Walking an antibody Fv across the surface of a DUF3617 domain-containing protein

The target is a DUF3617 domain-containing protein from Paracoccaceae, and the binder is an antibody Fv made of a heavy-chain variable domain (VH) and a light-chain variable domain (VL).

Target sequence: MIARAGLAMALMSGAAIAQTVQPSDFNGDWTAGDPSACVLFRDSENFAMRIENGVMQGLESSCDMRDPVPVRGMGALLFDMSCGGEGETWTYRALFMQDGPDHLILVQDGLAQTLSRCLNTQPSGAGTPSK

Starting design: VH: QVQLKESGPGLVAPSQSLSITCTVSGFLLINARIHWVRQPPGKGLEWLGVILSHGKKKYNSALMSRVSISKDNSKSQVFLKMKSLQTDDTAMYYCARVRSTRDTDEYIIEYWGQGTSVTVSS VL: QAVVTQESALTTSPGETVTLTCRSSTGAITTSNNANWVQEKPDHLFTGLIGGSGIRIPGVPARFSGSLIGDKAALTITGAQTEDEAIYFCALVYGNVIVFGGGTKLTVL

Predicted complex (target, then binder):
């Protein structure tokens, strides 16, 4: 019974990857701004992106976080990012590194960012319909 | 606070090249598209081109042989370059943040820079 | 290339409702053209008002509204104020290409 439902993954993964971050550890809303004032999907100092179920939802794009590869001893995963938005599709390689439960280091395309997990998140305020 | 600020040479001689830098703050340039627009004195607005968030570029077809757009995400800078300037390239030059909604093709010209004046004169 | 046409000038008074229009040479303006309205105030200050045909940008006063009327895009100012004296540009979007109208100078007397 235990061996059927992810017991093999839990037992083997836990033993083989002590301190190794999992893709789901990055779930949450993340900002480079004030984590007490996060706003989803709007240009702001407190803009927040959402990571959920292997998808990173940004301001004008959505990316599937594919083929995770652990970086030994660093609490990090590499992903092949498969993105759509702006009328286009594209791909890039990214490193996601956890720095404690509430901080994320993201490296892509020559840029390194530290992001904070949002304490709360307000809905998008892209505009008020004028009709 | 979202801001865009253009910086350019002011005065340029005919046949020379123009470089203008748009410096952005309050958002991450890697997530953003930036458009370039100019306004000649006493005239309307002319779209010059766009650089999309992932780096693809599109240009005004009448100007595309002379215009290039690039960016440096780590410095939050977008660059407009034009070659072979003529006196009718005299204008205010602007960068603008144009946002589309993630789930639709709605486009919103939301933030403008202050503009930088460029005069092409001998 | 599309030519976008606006009234060259309009005059209104404080408290009045005024409507600025925008027309495309290629046919009726639809939601796919994503009509935008932009205000130019003195010293070349540009401010976005309306995007996506009718979405008011955050911080824009509620008296500004955008709509499609017949074949045209329209900017309506309900209860015009003296600070609304400005030049208003219509912009239509075709893919990632923007085409601007000639601008309407609004005078508020």
């Amino acid at each position: 019974m235990i061996a059927r439902a992810g017991l093999a993954m839990a037992l083997m993964s836990g033993a083989a990857i002590a301190q190794t971050v999992q893709p789901s550890d990055f779930n949450g809303d993340w900002t480079a701004g004030d984590p007490s004032a996060c706003v989803l999907f709007r240009d702001s100092e407190n803009f927040a992106m959402r990571i959920e179920n292997g998808v990173m939802q940004g301001l004008e794009s959505s990316c599937d976080m594919r083929d995770p590869v652990p970086v030994r001893g660093m609490g990090a995963l590499l992903f092949d990012m498969s993105c759509g938005g702006e009328g286009e599709t594209w791909t890039y390689r990214a490193l996601f590194m956890q720095d404690g439960p509430d901080h994320l280091i993201l490296v892509q395309d020559g840029l390194a960012q530290t992001l904070s997990r949002c304490l709360n998140t307000q809905p998008s305020g892209a505009g008020t319909p004028s009709k | 606070q979202v801001q865009l600020k253009e910086s350019g040479p002011g005065l340029v001689a005919p046949s020379q090249s123009l470089s203008i830098t748009c410096t952005v703050s309050g958002f991450l340039l890697i997530n953003a598209r930036i458009h370039w627009v100019r306004q000649p004195p006493g005239k309307g607005l002319e779209w010059l081109g766009v650089i999309l968030s992932h780096g693809k570029k599109k240009y005004n077809s009448a100007l595309m042989s002379r215009v290039s757009i690039s960016k440096d995400n780590s410095k939050s800078q977008v660059f407009l370059k034009m070659k072979s300037l003529q006196t009718d390239d005299t204008a205010m030059y602007y960068c603008a943040r144009v946002r589309s909604t993630r789930d639709t093709d709605e486009y919103i010209i939301e933030y403008w820079g202050q503009g930088t004046s460029v005069t092409v004169s001998s | 290339q599309a030519v976008v046409t606006q009234e060259s000038a309009l005059t209104t008074s404080p408290g009045e409702t005024v409507t600025l229009t925008c027309r495309s040479s290629t046919g009726a303006i639809t939601t796919s053209n994503n009509a935008n309205w932009v205000q130019e105030k003195p010293d070349h200050l540009f401010t976005g008002l309306i995007g996506g045909s009718g979405i008011r940008i955050p911080g824009v006063p509620a008296r500004f509204s955008g709509s499609l009327i017949g074949d045209k895009a329209a900017l309506t100012i309900t209860g015009a104020q003296t600070e609304d004296e400005a030049i208003y540009f219509c912009a239509l979007v075709y893919g990632n290409v923007i085409v601007f109208g000639g601008g309407t100078k609004l005078t508020v007397l």

Both the structures and the verdicts on binding below come from a computational model that scores predicted interfaces; nothing was measured. Residues are numbered sequentially along each chain.

The first trial made one mutation to the starting design, VH Leu52→Arg. Leu52 sits in CDR-H2, where it made only slight contact with the target's Glu86 and Glu88. The Leu52→Arg variant was predicted to be a much weaker binder than the running best, so the starting design stayed in place. The model could not place this variant reliably, so its new contacts cannot be read. Arginine's positive charge should suit two glutamates, so the likelier problem is its size: it is longer and bulkier than leucine.

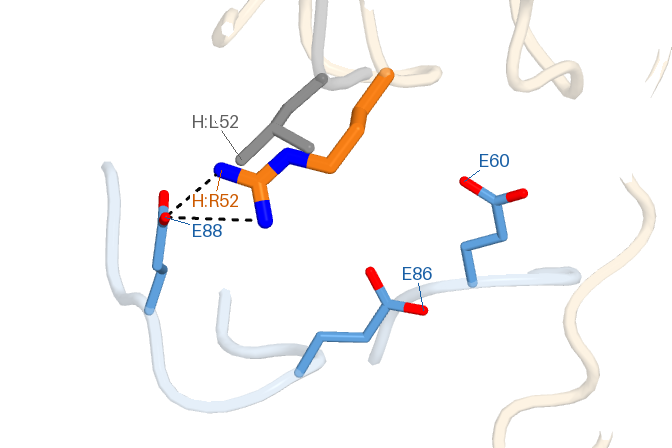
VH Leu52→Arg near target residues Glu60, Glu86 and Glu88, with the old side chain in gray, the new one in orange and the target's residues in blue. The close-ups each come from a single predicted structure, whose polar contacts are dashed; the text counts only contacts that most of the models share.

The second trial, again on the starting design, paired VH Ile30→Val with VH Leu52→Ile. Ile30, in CDR-H1, packed against the target's Gln108 and Leu111, while Leu52 touched Glu86 and Glu88 lightly. Ile30→Val plus Leu52→Ile on the target: a probable impairment, by the model's estimate, and the pair was dropped. Again there was no trustworthy placement to inspect. Both changes are small and keep the side chains greasy, so the contacts do not explain the loss, nor can it be assigned to either mutation.

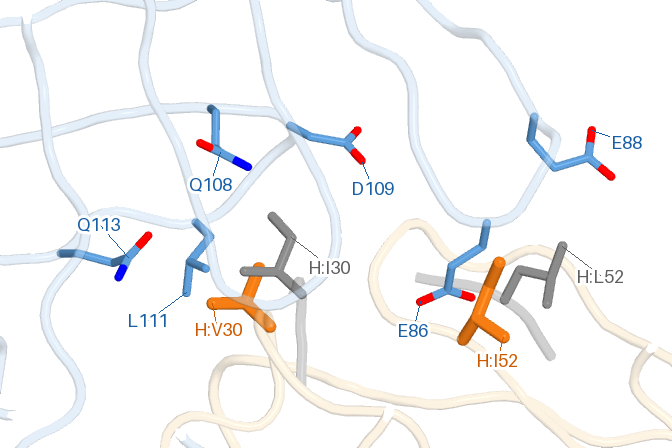
VH Ile30→Val and Leu52→Ile, with target residues Glu86, Glu88, Gln108, Asp109, Leu111 and Gln113.

The third trial combined VH Arg33→Asn with VH Ser53→Val. Arg33, in CDR-H1, formed salt bridges with the target's Glu60 and Glu86 and packed on Glu86. Ser53, in CDR-H2, hydrogen-bonded to Glu86 through both its backbone and its side chain. With the two mutations together, binding to the target dropped sharply, per the model, and the running best did not change. The variant's pose was too uncertain to show what replaced the old contacts. One plausible reading is that the pair gave up a positive charge and a hydroxyl, both of which had faced acidic residues. The trial does not say which loss mattered more.

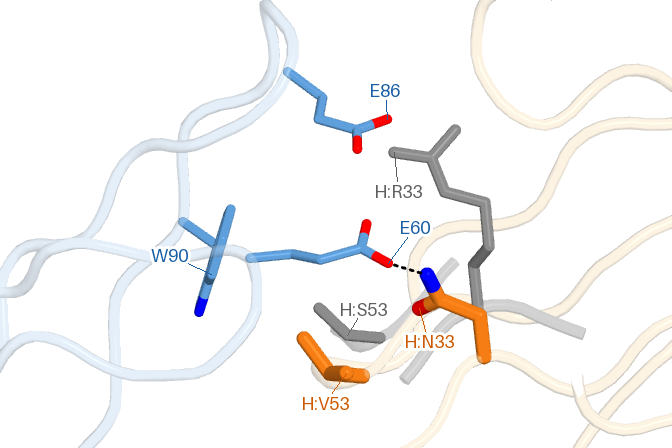
VH Arg33→Asn and Ser53→Val, with target residues Glu60, Glu86 and Trp90.

The fourth trial returned to the same serine alone, with VH Ser53→Trp. The starting point was the same: two hydrogen bonds to the target's Glu86, one from the backbone and one from the side chain. The Ser53→Trp variant was predicted to be a much weaker binder than the running best, and it was set aside. No reliable placement came out of the model. Tryptophan is far larger than serine and lacks its hydroxyl. Valine lacks that hydroxyl too, so its loss may be a common thread between this trial and the last.

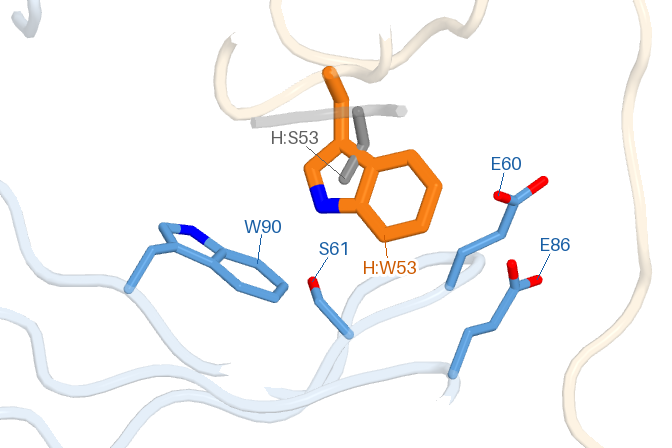
VH Ser53→Trp, with target residues Glu60, Ser61, Glu86 and Trp90.

The fifth trial was VH Lys56→Tyr. Lys56, also in CDR-H2, packed on the target's Glu88 and formed a salt bridge with it. Lys56→Tyr on the target: a probable impairment, and a large one in the model's view, so the lysine was kept. The new tyrosine had no dependable pose. Tyrosine can pack and hydrogen-bond, but it carries no positive charge to pair with Glu88, which probably accounts for at least part of the loss.

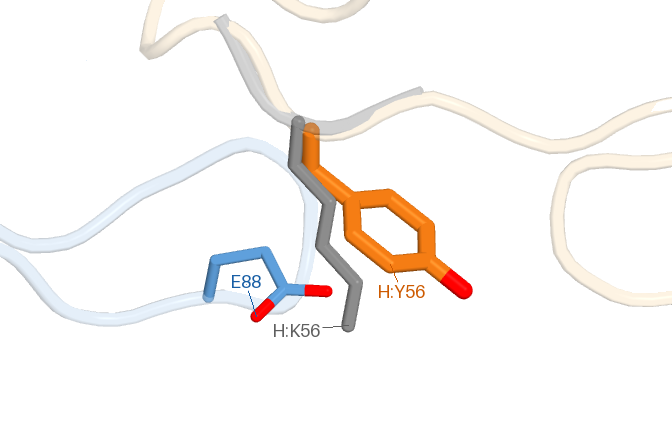
VH Lys56→Tyr laid onto the earlier design's pose, with target residue Glu88.

The sixth trial came back to position 52 with VH Leu52→Phe, trading one greasy side chain for a larger, aromatic one beside the target's Glu86 and Glu88. Binding to the target dropped, per the model, and leucine stayed. The pose was again too uncertain to read. Like arginine, phenylalanine is bulkier than leucine, so limited room here is a fair guess.

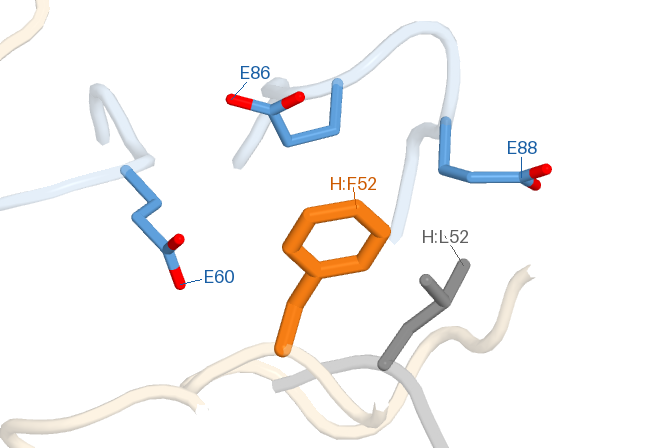
VH Leu52→Phe, with target residues Glu60, Glu86 and Glu88.

The seventh trial changed four positions at once: VH Ile30→Asn, VH Leu52→Arg, VL Gly54→Gln and VL Ile55→Met. The two VH residues had the contacts already described. In CDR-L2, Gly54 hydrogen-bonded through its backbone to the target's Ser130, and Ile55 packed on Gly127. The four-mutation variant was expected to be a much weaker binder than the running best, and none of it was carried forward. With no reliable pose, the separate effects cannot be untangled. Leu52→Arg had already looked costly by itself, so it may well have contributed.

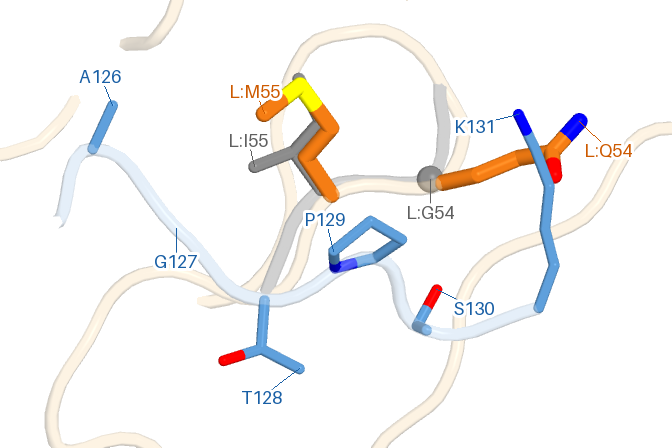
VL Ile55→Met and Gly54→Gln laid onto the earlier design's pose, with target residues Ala126, Gly127, Thr128, Pro129, Ser130 and Lys131.

The eighth trial was VH Glu110→Leu, in CDR-H3. Glu110 sat close to the target's Asp43, placing two negative charges near each other. Glu110→Leu on the target: a probable improvement, according to the model, and Leu110 became part of the running best. The leucine packed on Asp43. Elsewhere, Arg102 gained packing on Ser62 but lost Phe41, Gly26 lost a backbone hydrogen bond with Glu45, and Arg99 lost one to the backbone of Ala126. Relief of the acid-against-acid repulsion is the simplest explanation for a gain despite those losses.

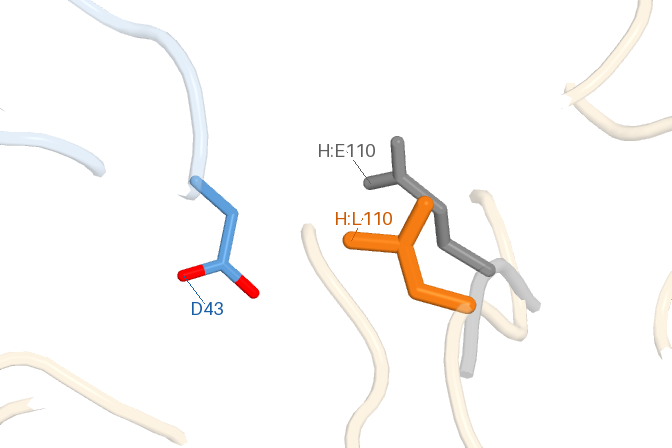
VH Glu110→Leu, with target residue Asp43.

The ninth trial, now built on the Leu110 design, joined VH Ala32→Asn with VL Asn96→Lys. Ala32, in CDR-H1, only grazed the target's Glu60, and Asn96, in CDR-L3, only grazed Glu86. Binding to the target fell, per the model, and both mutations were dropped. Yet Lys96 packed on Glu88 and formed a salt bridge with it, while Asn32 found no lasting contact. Several contacts also appeared in VH, but Arg97 lost its salt bridge with Glu60. That lost bridge may have offset the new one, though the contacts do not settle the matter.

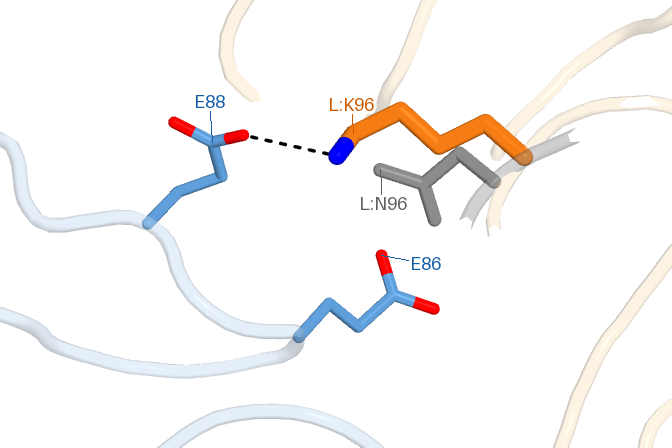
VL Asn96→Lys, with target residues Glu86 and Glu88.

The tenth trial paired VH Asn31→Tyr with VH Thr101→Asp. Asn31, in CDR-H1, made slight contact with the target's Phe47 and Glu60; Thr101, in CDR-H3, did the same with Leu59. The double variant was predicted to be a stronger binder than the running best, and both mutations were carried forward. Tyr31 packed on Phe47 and Met49 and hydrogen-bonded to Gln113, whereas Asp101 had no steady contact in this model. Gly26 regained its backbone hydrogen bond with Glu45, and Phe27 and Leu52 packed on Asp43 and Glu88. An aromatic ring with a hydroxyl suits this mix of greasy and polar neighbors, so Tyr31 is the likelier contributor, but the pair was never separated.

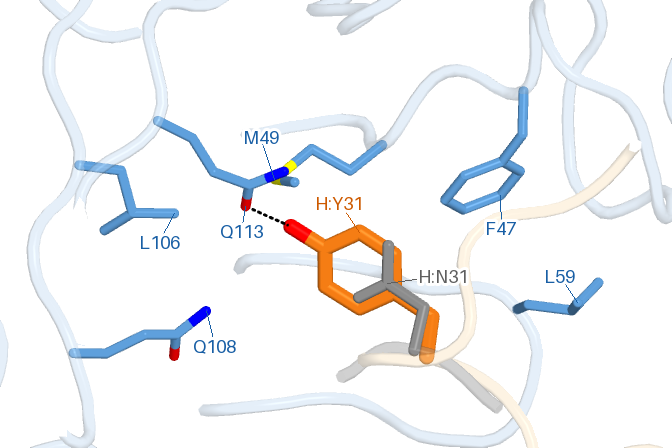
VH Asn31→Tyr, with target residues Phe47, Met49, Leu59, Leu106, Gln108 and Gln113.

The eleventh trial was VL Gly54→Leu, at the CDR-L2 glycine whose backbone hydrogen-bonded to the target's Ser130. Gly54→Leu on the target: a probable wash, in the model's estimate, so glycine was retained. Leu54 kept no steady contact, and VL Asn96 lost a hydrogen bond to the backbone of Glu86, while VH Tyr111 gained packing on Asp43. The contacts at Ser130 therefore seem to have been worth little in this design.

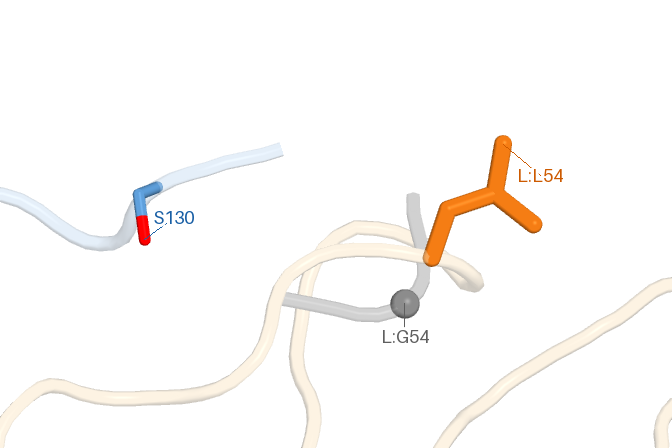
VL Gly54→Leu, with target residue Ser130.

The twelfth trial made four mutations: VH Arg102→Trp, VH Tyr107→Pro, VL Ile57→Val and VL Gly95→Asp. Arg102, in CDR-H3, packed on the target's Phe41, Glu60 and Ser61. Tyr107, in the same loop, brushed Glu86, while Ile57 in CDR-L2 and Gly95 in CDR-L3 had no steady contact. Binding to the target rose, per the model, and all four were carried forward. The binder shifted on the surface. Trp102 now packed on Gly58, Leu59 and Pro129, and Arg97 gained a salt bridge with Glu45, though Tyr31 lost Phe47. Pro107 and Val57 touched nothing steadily, and Asp95 came near Glu88, a like charge. Tryptophan's broad aromatic surface is a plausible source of the gain, but no variant isolated it.

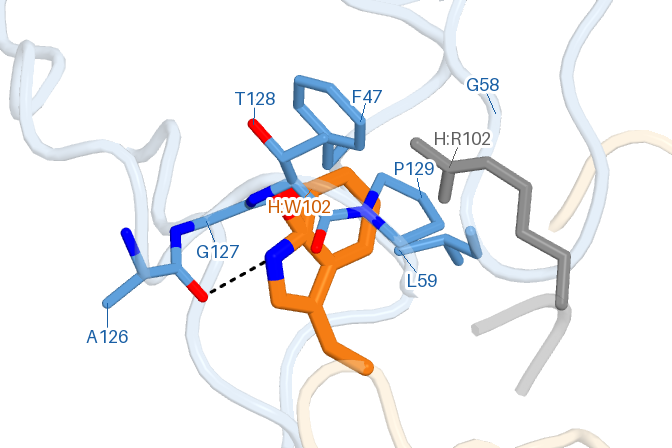
VH Arg102→Trp, with the old binder laid onto the new pose and target residues Phe47, Gly58, Leu59, Ala126, Gly127, Thr128 and Pro129.

The thirteenth trial was VH Arg99→Gln. In the new running best, this CDR-H3 arginine formed a salt bridge with the target's Glu45, hydrogen-bonded to the backbone of Arg42, and packed on Glu45, Leu59 and Glu60. The Arg99→Gln variant was modelled as a much weaker binder than the running best, and arginine stayed. Gln99 still packed on Leu59 and Glu60 and hydrogen-bonded to the backbone of Asp43, but the pose shifted, and salt bridges from Arg97 to Glu45 and from Asp101 to Arg42 disappeared as well. Glutamine is polar but uncharged, so it could not replace the bridge to Glu45, a likely part of the loss.

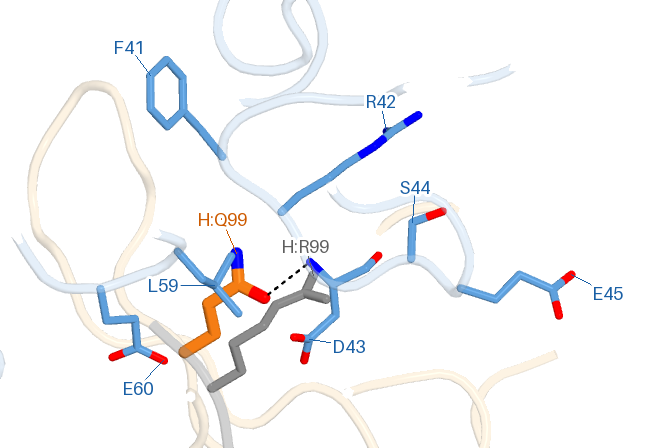
VH Arg99→Gln, with target residues Phe41, Arg42, Asp43, Ser44, Glu45, Leu59 and Glu60.

The fourteenth trial was VH Glu106→Arg, a reversal of charge in CDR-H3 at a residue with no steady contact with the target. Glu106→Arg on the target: a probable wash, by the model's reckoning, and glutamate was kept. Arg106 reached nothing either, and the only listed change was that Arg99 lost its packing on Glu45. Distance from the target probably explains why so large a change in charge mattered so little.

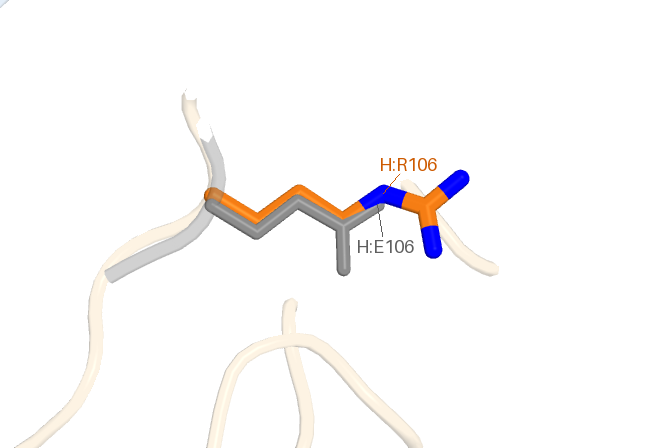
VH Glu106→Arg, with no target residue close enough to be drawn.

That was the last trial, and the best design overall is the one from the twelfth. It carries VH Asn31→Tyr, Thr101→Asp, Arg102→Trp, Tyr107→Pro and Glu110→Leu, plus VL Ile57→Val and Gly95→Asp, and it is predicted to bind far better than the starting design.

Final design: VH: QVQLKESGPGLVAPSQSLSITCTVSGFLLIYARIHWVRQPPGKGLEWLGVILSHGKKKYNSALMSRVSISKDNSKSQVFLKMKSLQTDDTAMYYCARVRSDWDTDEPIILYWGQGTSVTVSS VL: QAVVTQESALTTSPGETVTLTCRSSTGAITTSNNANWVQEKPDHLFTGLIGGSGIRVPGVPARFSGSLIGDKAALTITGAQTEDEAIYFCALVYDNVIVFGGGTKLTVL

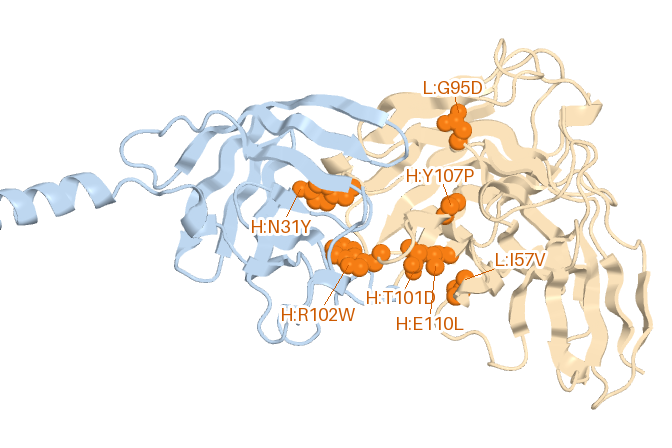
The whole final complex, with the target in pale blue, the binder in pale orange and the side chains that differ from the start as orange spheres.

What the predictions favor on this target is, first, positive charge placed precisely against its acidic residues. VH Lys56 faces Glu88 and VH Arg99 faces Glu45, and replacing either one alone was predicted to cost a great deal. VH Arg33 and Arg97 also bridge to glutamates in the final model, but Arg33 was tested only alongside Ser53, and Arg97 was never changed. More positive charge is not automatically better: arginine at VH 52 and the pair containing VL Lys96 both looked worse.

VH 53 favors a small side chain with a hydroxyl, beside Glu86. VH 52 favors leucine, since arginine and phenylalanine each lost alone, and isoleucine lost as part of a pair. VH Ile30 packs on Gln108 and Leu111 and is a sensible residue to keep, though it was never tested alone. Near Asp43, the predictions favor a greasy VH 110 over an acidic one. Aromatic residues at VH 31, near Met49 and Gln108, and at VH 102, over Gly58, Leu59 and Pro129, came in with gains, but always with other mutations.

The main things to avoid are losing a charge that already has a partner, adding bulk at VH 52 or 53, and setting an acid against an acid. VL Asp95, near Glu88, may be such a case in the best design, and testing it alone would be informative. VL 54 and VH 106 tolerated the single changes tried, so they appear to matter less.